Interviewer: The target is an SKP1 component dimerisation domain-containing protein from Strongyloidea, possibly just one domain of it: MISDVEKKSPELGKRMRKVLEANCARLEGLSPAATEYSKKVIHFVTHVMCSLTLGKDLCFKEADELHEEFKKLSPEDQAALKKNNPDVEF

The starting binder is a nanobody, numbered sequentially along its chain: EVQLVESGGGVVQPGGSLRLSCAASGSGSNPFASAWYRQAPGKQRELVALIFLDDITDSADSVKGRFTISRVNAKDTVYLQMNSLRPEDTALYYCYMLSLRGLRLEPYWGQGTLVTVSS

Here is the predicted structure of the unmutated complex.
Amino acid sequence: MISDVEKKSPELGKRMRKVLEANCARLEGLSPAATEYSKKVIHFVTHVMCSLTLGKDLCFKEADELHEEFKKLSPEDQAALKKNNPDVEF
Amino acid sequence: EVQLVESGGGVVQPGGSLRLSCAASGSGSNPFASAWYRQAPGKQRELVALIFLDDITDSADSVKGRFTISRVNAKDTVYLQMNSLRPEDTALYYCYMLSLRGLRLEPYWGQGTLVTVSS
Repeated sequence: MISDVEKKSPELGKRMRKVLEANCARLEGLSPAATEYSKKVIHFVTHVMCSLTLGKDLCFKEADELHEEFKKLSPEDQAALKKNNPDVEF
Repeated sequence: EVQLVESGGGVVQPGGSLRLSCAASGSGSNPFASAWYRQAPGKQRELVALIFLDDITDSADSVKGRFTISRVNAKDTVYLQMNSLRPEDTALYYCYMLSLRGLRLEPYWGQGTLVTVSS
């Protein structure tokens, strides 16, 4: 998806890639399972950004799947994610 | 439920400026992305400018350098600063907000505000 944005606008695609990398780097302090889930969320969010930029339809099903995956995390991991993101409804 | 109210439209001469505002009201406004679209008579609705939560922006080539999208600290109001207006900018301008709340995508549209650029 970012590569498709880069074809349309190399500079915009580069900025999106930097934001993705920075967000992934800020996952310190989470368990391996919580880190992997957070990476999926960051990639989903990036995919939404690219789809809006490219004029593509949005897929709502992936959001539901990520919500169900959140429920499979341990209570400790769920609490850590909610503590780090108090404005997000998981 | 989120409601979007646009304002700031009007009639302006070529070369003039306008600032459109889009105020979000209602509970639980958590914008992931906000945008301005426009629709001129006889044409399809087109994206004008887009702003994401992390302040990455994009704009249509036809308005690049002339229009700037922005928002305030509370993220409940989005602006479109339109400078160096041309007659081809005449359109109904719509505010769009994509809310990402608990990973649910919720699109919202405003009713539109009319911008007319004429001599």

Designer: All structures and outcomes here come from computed predictions, and no affinity is measured.

Interviewer: What happens on changing the binder's isoleucine 56 to phenylalanine, in CDR2?

Designer: The variant ranks worse. Ile56 rests against the target's helical Leu12, Arg15, Met16 and Val19. A rigid ring may fit there less easily, but the variant's placement is too uncertain to tell.

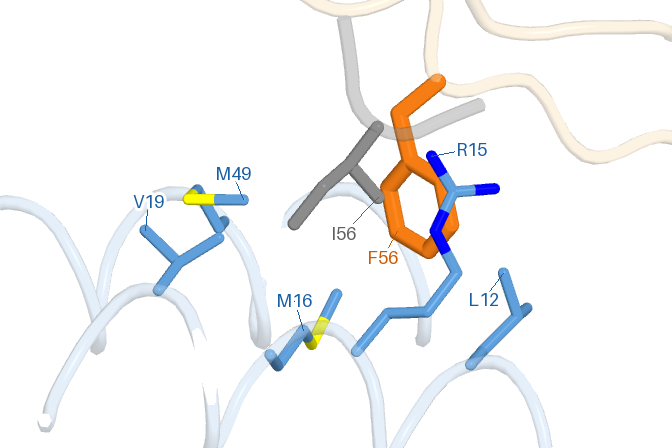
Isoleucine 56 to phenylalanine near target Leu12, Arg15, Met16 and Val19, with the old side chain gray, the new one orange and target residues blue. Here and below, any dashes link polar atoms that lie close in one sampled model; the text goes by what most predictions agree on, which may be fewer bonds.

Interviewer: And phenylalanine 52 to valine, in the same loop?

Designer: That comes out behind in the prediction. Phe52 covers the target's Met49 and Leu52, and valine is plausibly too short to do so. With no reliable pose for the variant, that remains an inference.

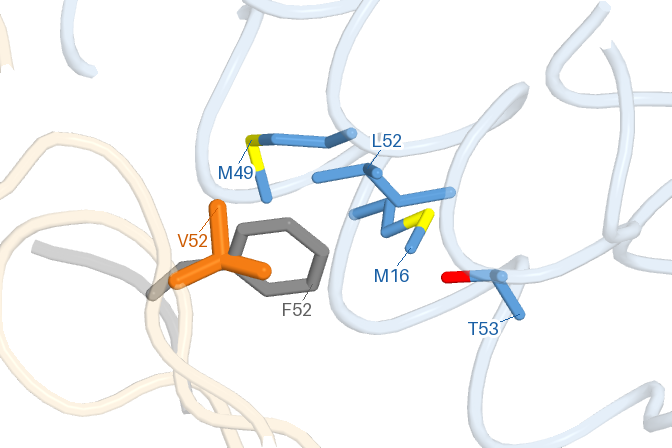
Phenylalanine 52 to valine near target Met49 and Leu52, with the variant overlaid on the earlier pose.

Interviewer: How about phenylalanine 32 to tyrosine in CDR1, with glycine 102 to leucine and leucine 103 to phenylalanine in CDR3?

Designer: They rank about level with the starting design. Tyr32 still lies against the target's Val45, Val48 and Met49, and adds a hydrogen bond to the Val45 backbone. Leu102 keeps the backbone bond to target Glu89 and reaches His67 and Phe90. Phe103 extends from target Val41 and Leu66 to Tyr37, His67 and Phe90. The extra contacts bring no net gain.

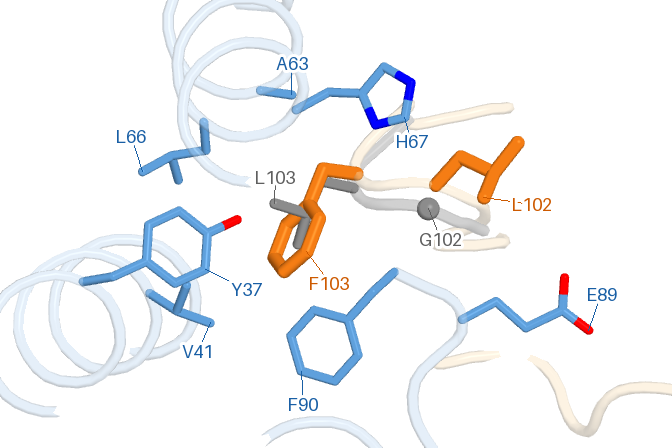
Leucine 103 to phenylalanine and glycine 102 to leucine, with target Tyr37, Val41, Leu66, His67, Glu89 and Phe90.

Interviewer: What about aspartate 58 to glycine in CDR2, plus tyrosine 96 to isoleucine and leucine 105 to asparagine in CDR3?

Designer: The ranking hardly moves. Gly58 gives up a salt bridge to the target's Lys8 and contact with Leu12, and polar Asn105 leaves the target's Phe44, Val48 and Phe60. Ile96, like the tyrosine, only grazes target Leu52. The pose shifts and the binder's Leu103 takes up Phe60, which may partly compensate.

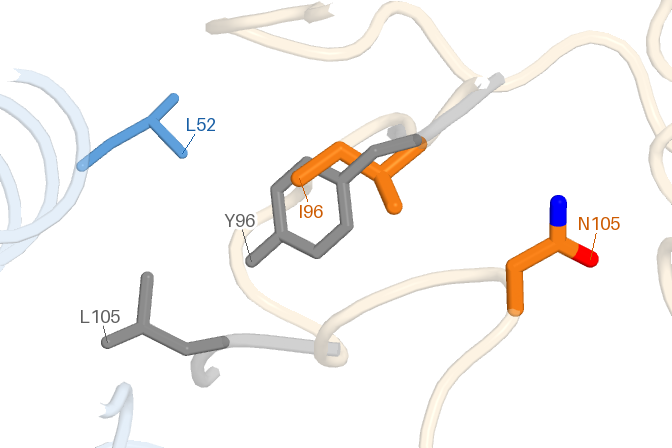
Leucine 105 to asparagine and tyrosine 96 to isoleucine, with target Leu52 and the old binder overlaid on the new pose.

Interviewer: And leucine 98 to isoleucine, in CDR3?

Designer: Predicted affinity is essentially unchanged. Leu98 leans on the target's Leu58, whereas isoleucine only brushes Leu52 and Leu58, so snug packing here seems dispensable. The starting design remains the best design so far.

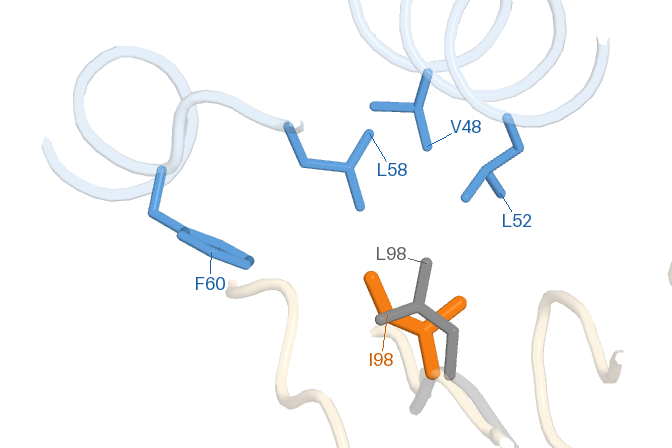
Leucine 98 to isoleucine beside target Val48, Leu52, Leu58 and Phe60.

Interviewer: What does proline 107 to glutamate do, further along CDR3?

Designer: It is expected to enhance affinity greatly, and becomes the best design so far. Pro107 makes no lasting contact, while Glu107 lies against the target's Phe60. The binder's Leu50, Tyr96 and Leu105 also gain packing on target Thr53, Leu52 and Ala63, respectively. No salt bridge appears, so removing proline's backbone constraint may be what lets the loop settle.

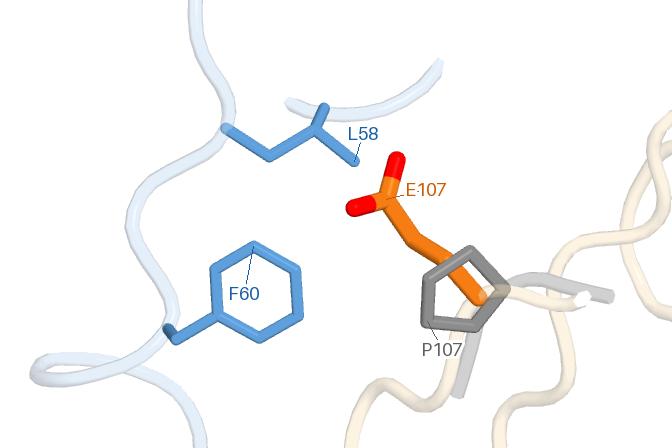
Proline 107 to glutamate beside target Leu58 and Phe60.

Interviewer: With Glu107 in place, how does isoleucine 56 to leucine fare?

Designer: It ranks about the same and is not kept. Leucine retains the target's Leu12 and Arg15 and adds Met16, while the binder's Phe52 loses target Leu52. Either of these similarly sized aliphatic side chains appears to suit the helix.

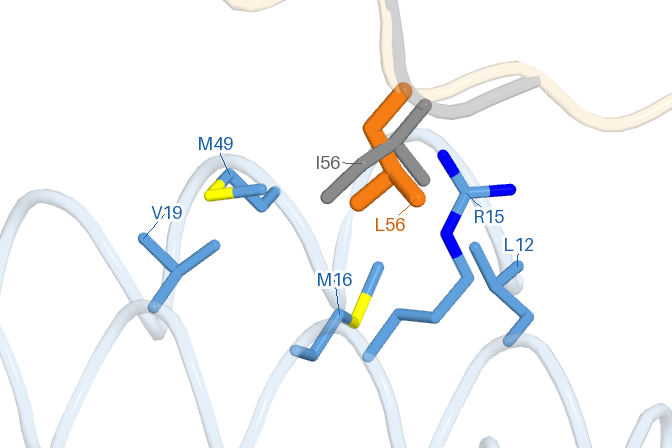
Isoleucine 56 to leucine near target Leu12, Arg15 and Met16.

Interviewer: And aspartate 58 to phenylalanine?

Designer: It comes out even in the prediction. The salt bridge to the target's Lys8 gives way to packing against Lys8, Ser9, Leu12 and Thr53, and the binder's Phe52 again slips off target Leu52. That salt bridge looks replaceable.

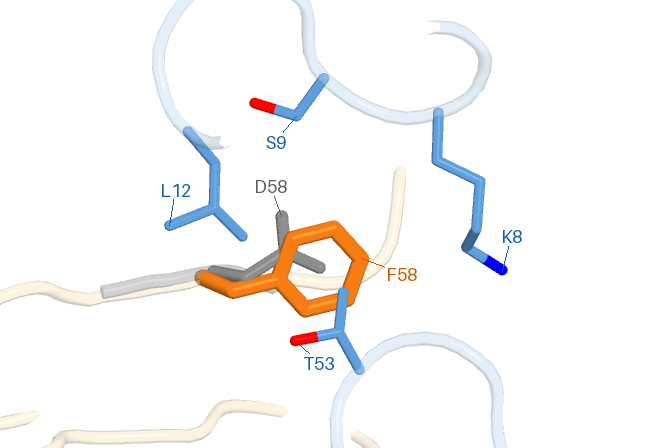
Aspartate 58 to phenylalanine among target Lys8, Ser9, Leu12 and Thr53.

Interviewer: What about alanine 33 to valine in CDR1, threonine 57 to serine in CDR2 and tyrosine 96 to phenylalanine?

Designer: Together they rank far worse. Val33 presses on the target's Leu52, which alanine only skims, while Phe96 loosens tyrosine's hold on it. Ser57 stays marginal. The binder's Phe32, Leu50 and Phe52 lose target Met49, Thr53 and Leu52, respectively. Packing along that helix seems disturbed, though no single edit can be blamed.

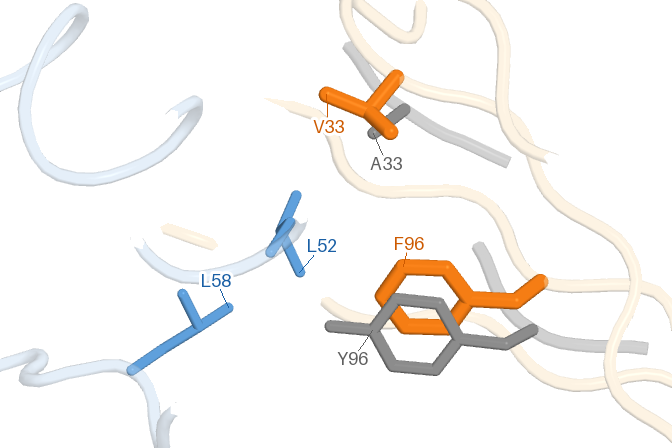
Tyrosine 96 to phenylalanine and alanine 33 to valine near target Leu52 and Leu58.

Interviewer: And tyrosine 96 to glutamate, alone?

Designer: That is expected to reduce affinity sharply. Tyrosine's packing on the target's Leu52 dwindles to a light touch on Leu52 and Leu58, poor neighbours for a charge. The binder's Leu103 also trades target Val41 and Leu66 for Phe70, and its Leu105 loses target Val48.

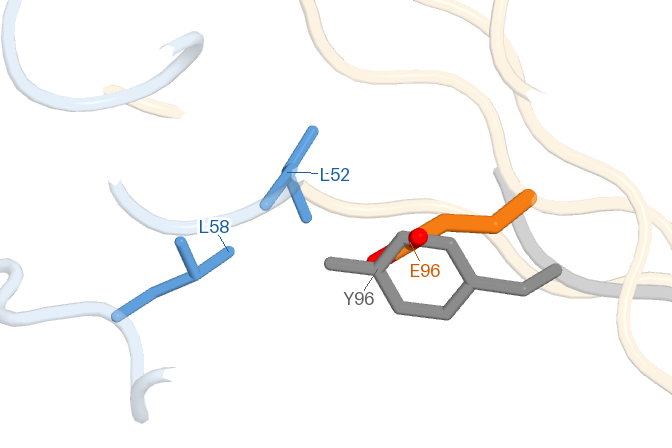
Tyrosine 96 to glutamate near target Leu52 and Leu58.

Interviewer: How does leucine 103 to asparagine compare?

Designer: It falls behind in the prediction. Leu103 sits among the target's Val41, Leu66 and Phe90. With asparagine the binder takes a different pose, where this residue only grazes target Glu21 and Ala25. A polar amide is probably a poor anchor for that hydrophobic site.

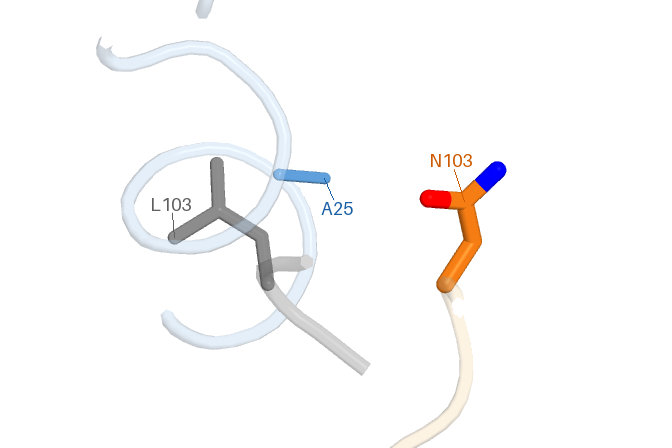
Leucine 103 to asparagine near target Ala25, with the old binder overlaid on the new pose.

Interviewer: What about tyrosine 96 to tryptophan?

Designer: The variant ranks much worse. Tryptophan still contacts the target's Leu52, but the binder's Leu50, Leu103 and Leu105 lose target Thr53, Leu66 and Val48, respectively. Touching Leu52 is apparently not enough, and tyrosine's particular shape may help the surrounding residues seat.

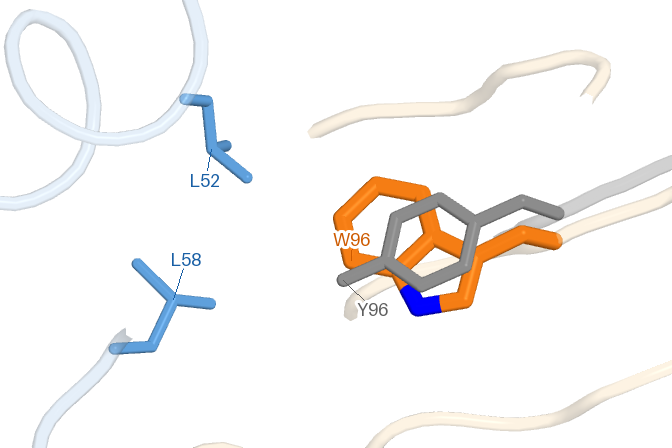
Tyrosine 96 to tryptophan beside target Leu52 and Leu58.

Interviewer: And leucine 103 to threonine?

Designer: Affinity is expected to drop. The pose changes, and Thr103 merely skims the target's Glu21, having left Val41, Leu66 and Phe90. As with asparagine, this suggests the site needs more hydrophobic surface.

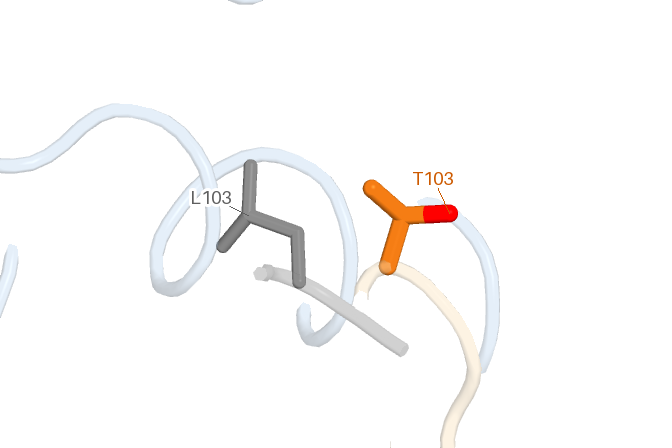
Leucine 103 to threonine, with the old binder overlaid on the new pose and no target residue near enough to draw.

Interviewer: What comes of glycine 28 to isoleucine in CDR1, aspartate 54 to glutamine in CDR2 and leucine 105 to methionine?

Designer: This variant comes out ahead in the prediction and is now the best design so far. Flexible Met105 keeps the target's Phe44, Phe60 and Ala63 and exchanges Val48 for Leu58 and Cys59. Neither Ile28 nor Gln54 holds a steady contact. The binder's Asp55 gains a salt bridge to target Arg15, and its Asp58 swaps the bridge to target Lys8 for a hydrogen bond to Ser9. The credit cannot be divided among the edits.

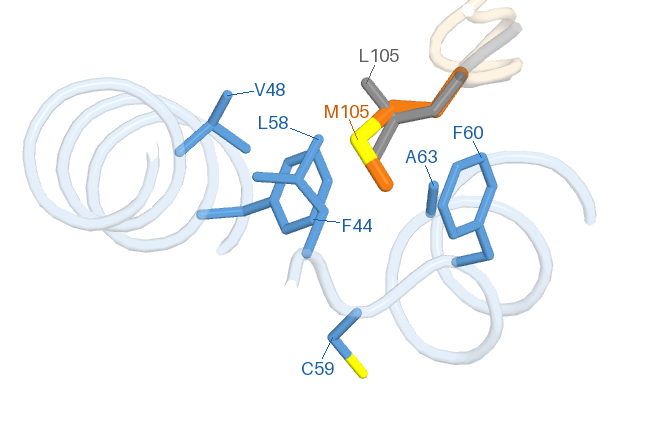
Leucine 105 to methionine among target Phe44, Leu58, Cys59, Phe60 and Ala63.

Interviewer: From there, what about isoleucine 56 to tryptophan, with arginine 101 to histidine and leucine 103 to tryptophan in CDR3?

Designer: The combination ranks worse. Trp56 moves from the target's Arg15 onto Leu12, Met16, Val19 and Met49. Trp103 spreads across the site around target Val41 and Leu66 and hydrogen-bonds to Tyr37. His101 replaces a salt bridge to target Glu89 with a hydrogen bond. Meanwhile the binder's Phe32, Leu50 and Asp55 lose target Met49, Thr53 and Arg15, respectively. The big rings may displace their neighbours, but no edit is isolated.

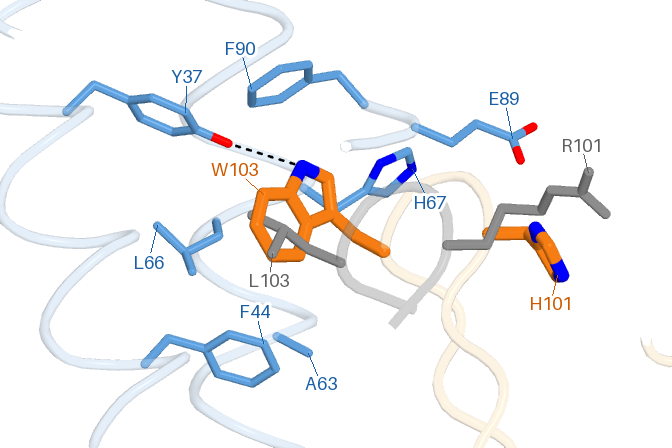
Leucine 103 to tryptophan and arginine 101 to histidine, with target Tyr37, Phe44, Leu66, His67, Glu89 and Phe90.

Interviewer: And glycine 102 to arginine?

Designer: There is little change in rank, so glycine stays. Arginine keeps the backbone hydrogen bonds to the target's His67 and Glu89 and adds packing on Phe90. This position seems to work mainly through its backbone.

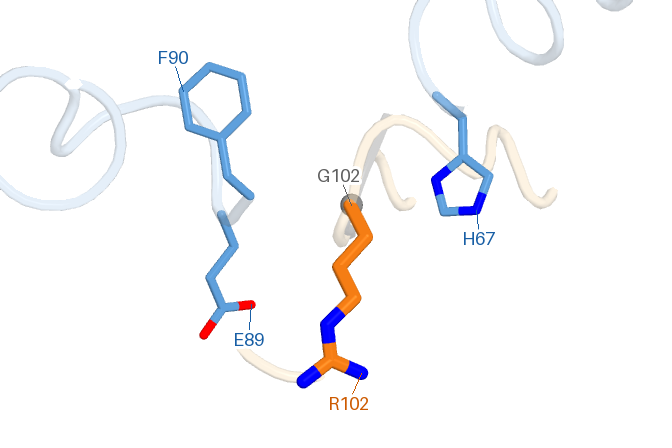
Glycine 102 to arginine beside target His67, Glu89 and Phe90.

Interviewer: What about aspartate 55 to glycine, in CDR2?

Designer: It comes out far ahead in the prediction and is kept. The salt bridge to the target's Arg15 becomes a hydrogen bond from the binder's backbone. Neighbouring Gln54 now packs against target Val19 and Met49, and the binder's Phe32 reaches target Asp87, although some contacts elsewhere lapse. Glycine's backbone freedom may let the loop fit more closely.

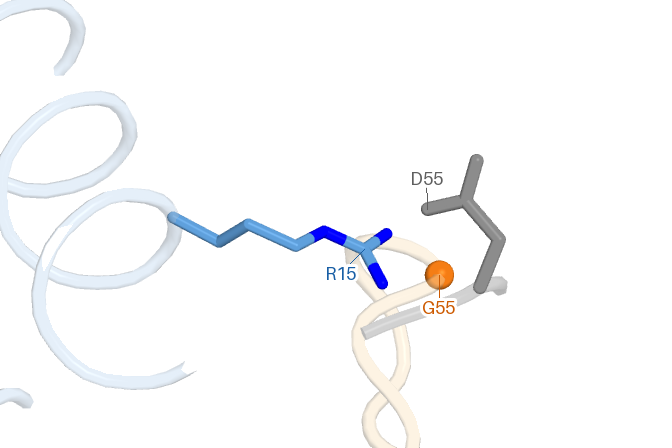
Aspartate 55 to glycine beside target Arg15.

Interviewer: Which design is best overall?

Designer: That one, carrying Ile28, Gln54, Gly55, Met105 and Glu107. It ranks far better than the start and has a confidently predicted interface. Its sequence is: EVQLVESGGGVVQPGGSLRLSCAASGSISNPFASAWYRQAPGKQRELVALIFLQGITDSADSVKGRFTISRVNAKDTVYLQMNSLRPEDTALYYCYMLSLRGLRMEEYWGQGTLVTVSS

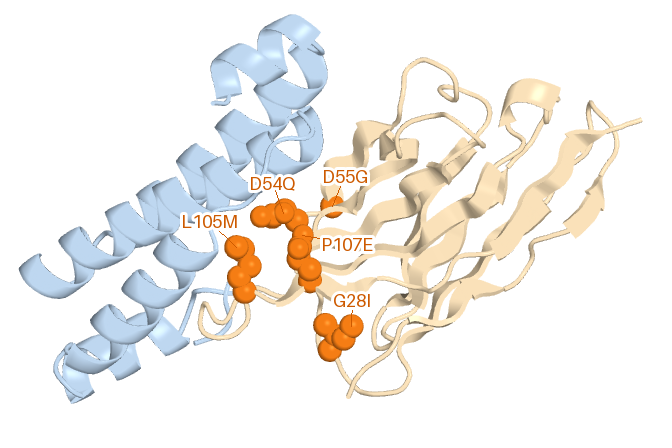
The whole final complex, with the target pale blue, the binder pale orange and side chains that differ from the start as orange spheres.

Interviewer: So what does this target want from a binder?

Designer: The predictions favor hydrophobic cover for its helices. The binder's Phe32, Leu50, Phe52 and Tyr96 cover the target's stretch from Val45 to Leu52, and an aliphatic residue at binder position 56 suits target Arg15, Met16 and Val19. In CDR3, Leu103 sits among target Phe44, Leu66 and Phe90, while Met105 and Glu107 meet target Phe60. Polar contacts complete the fit, including binder backbone bonds from Gly55 to target Arg15 and from Gly102 to target His67 and Val88.

The clearest predicted gains come from glutamate in place of proline at 107 and glycine at 55, both perhaps by freeing a loop. Binder positions 58, 98 and 102 look tolerant. The predictions argue against valine at 52, phenylalanine at 56, small polar residues at 103 and, once Glu107 is present, glutamate or tryptophan at 96. Added bulk and extra contacts alone do not reliably improve the ranking.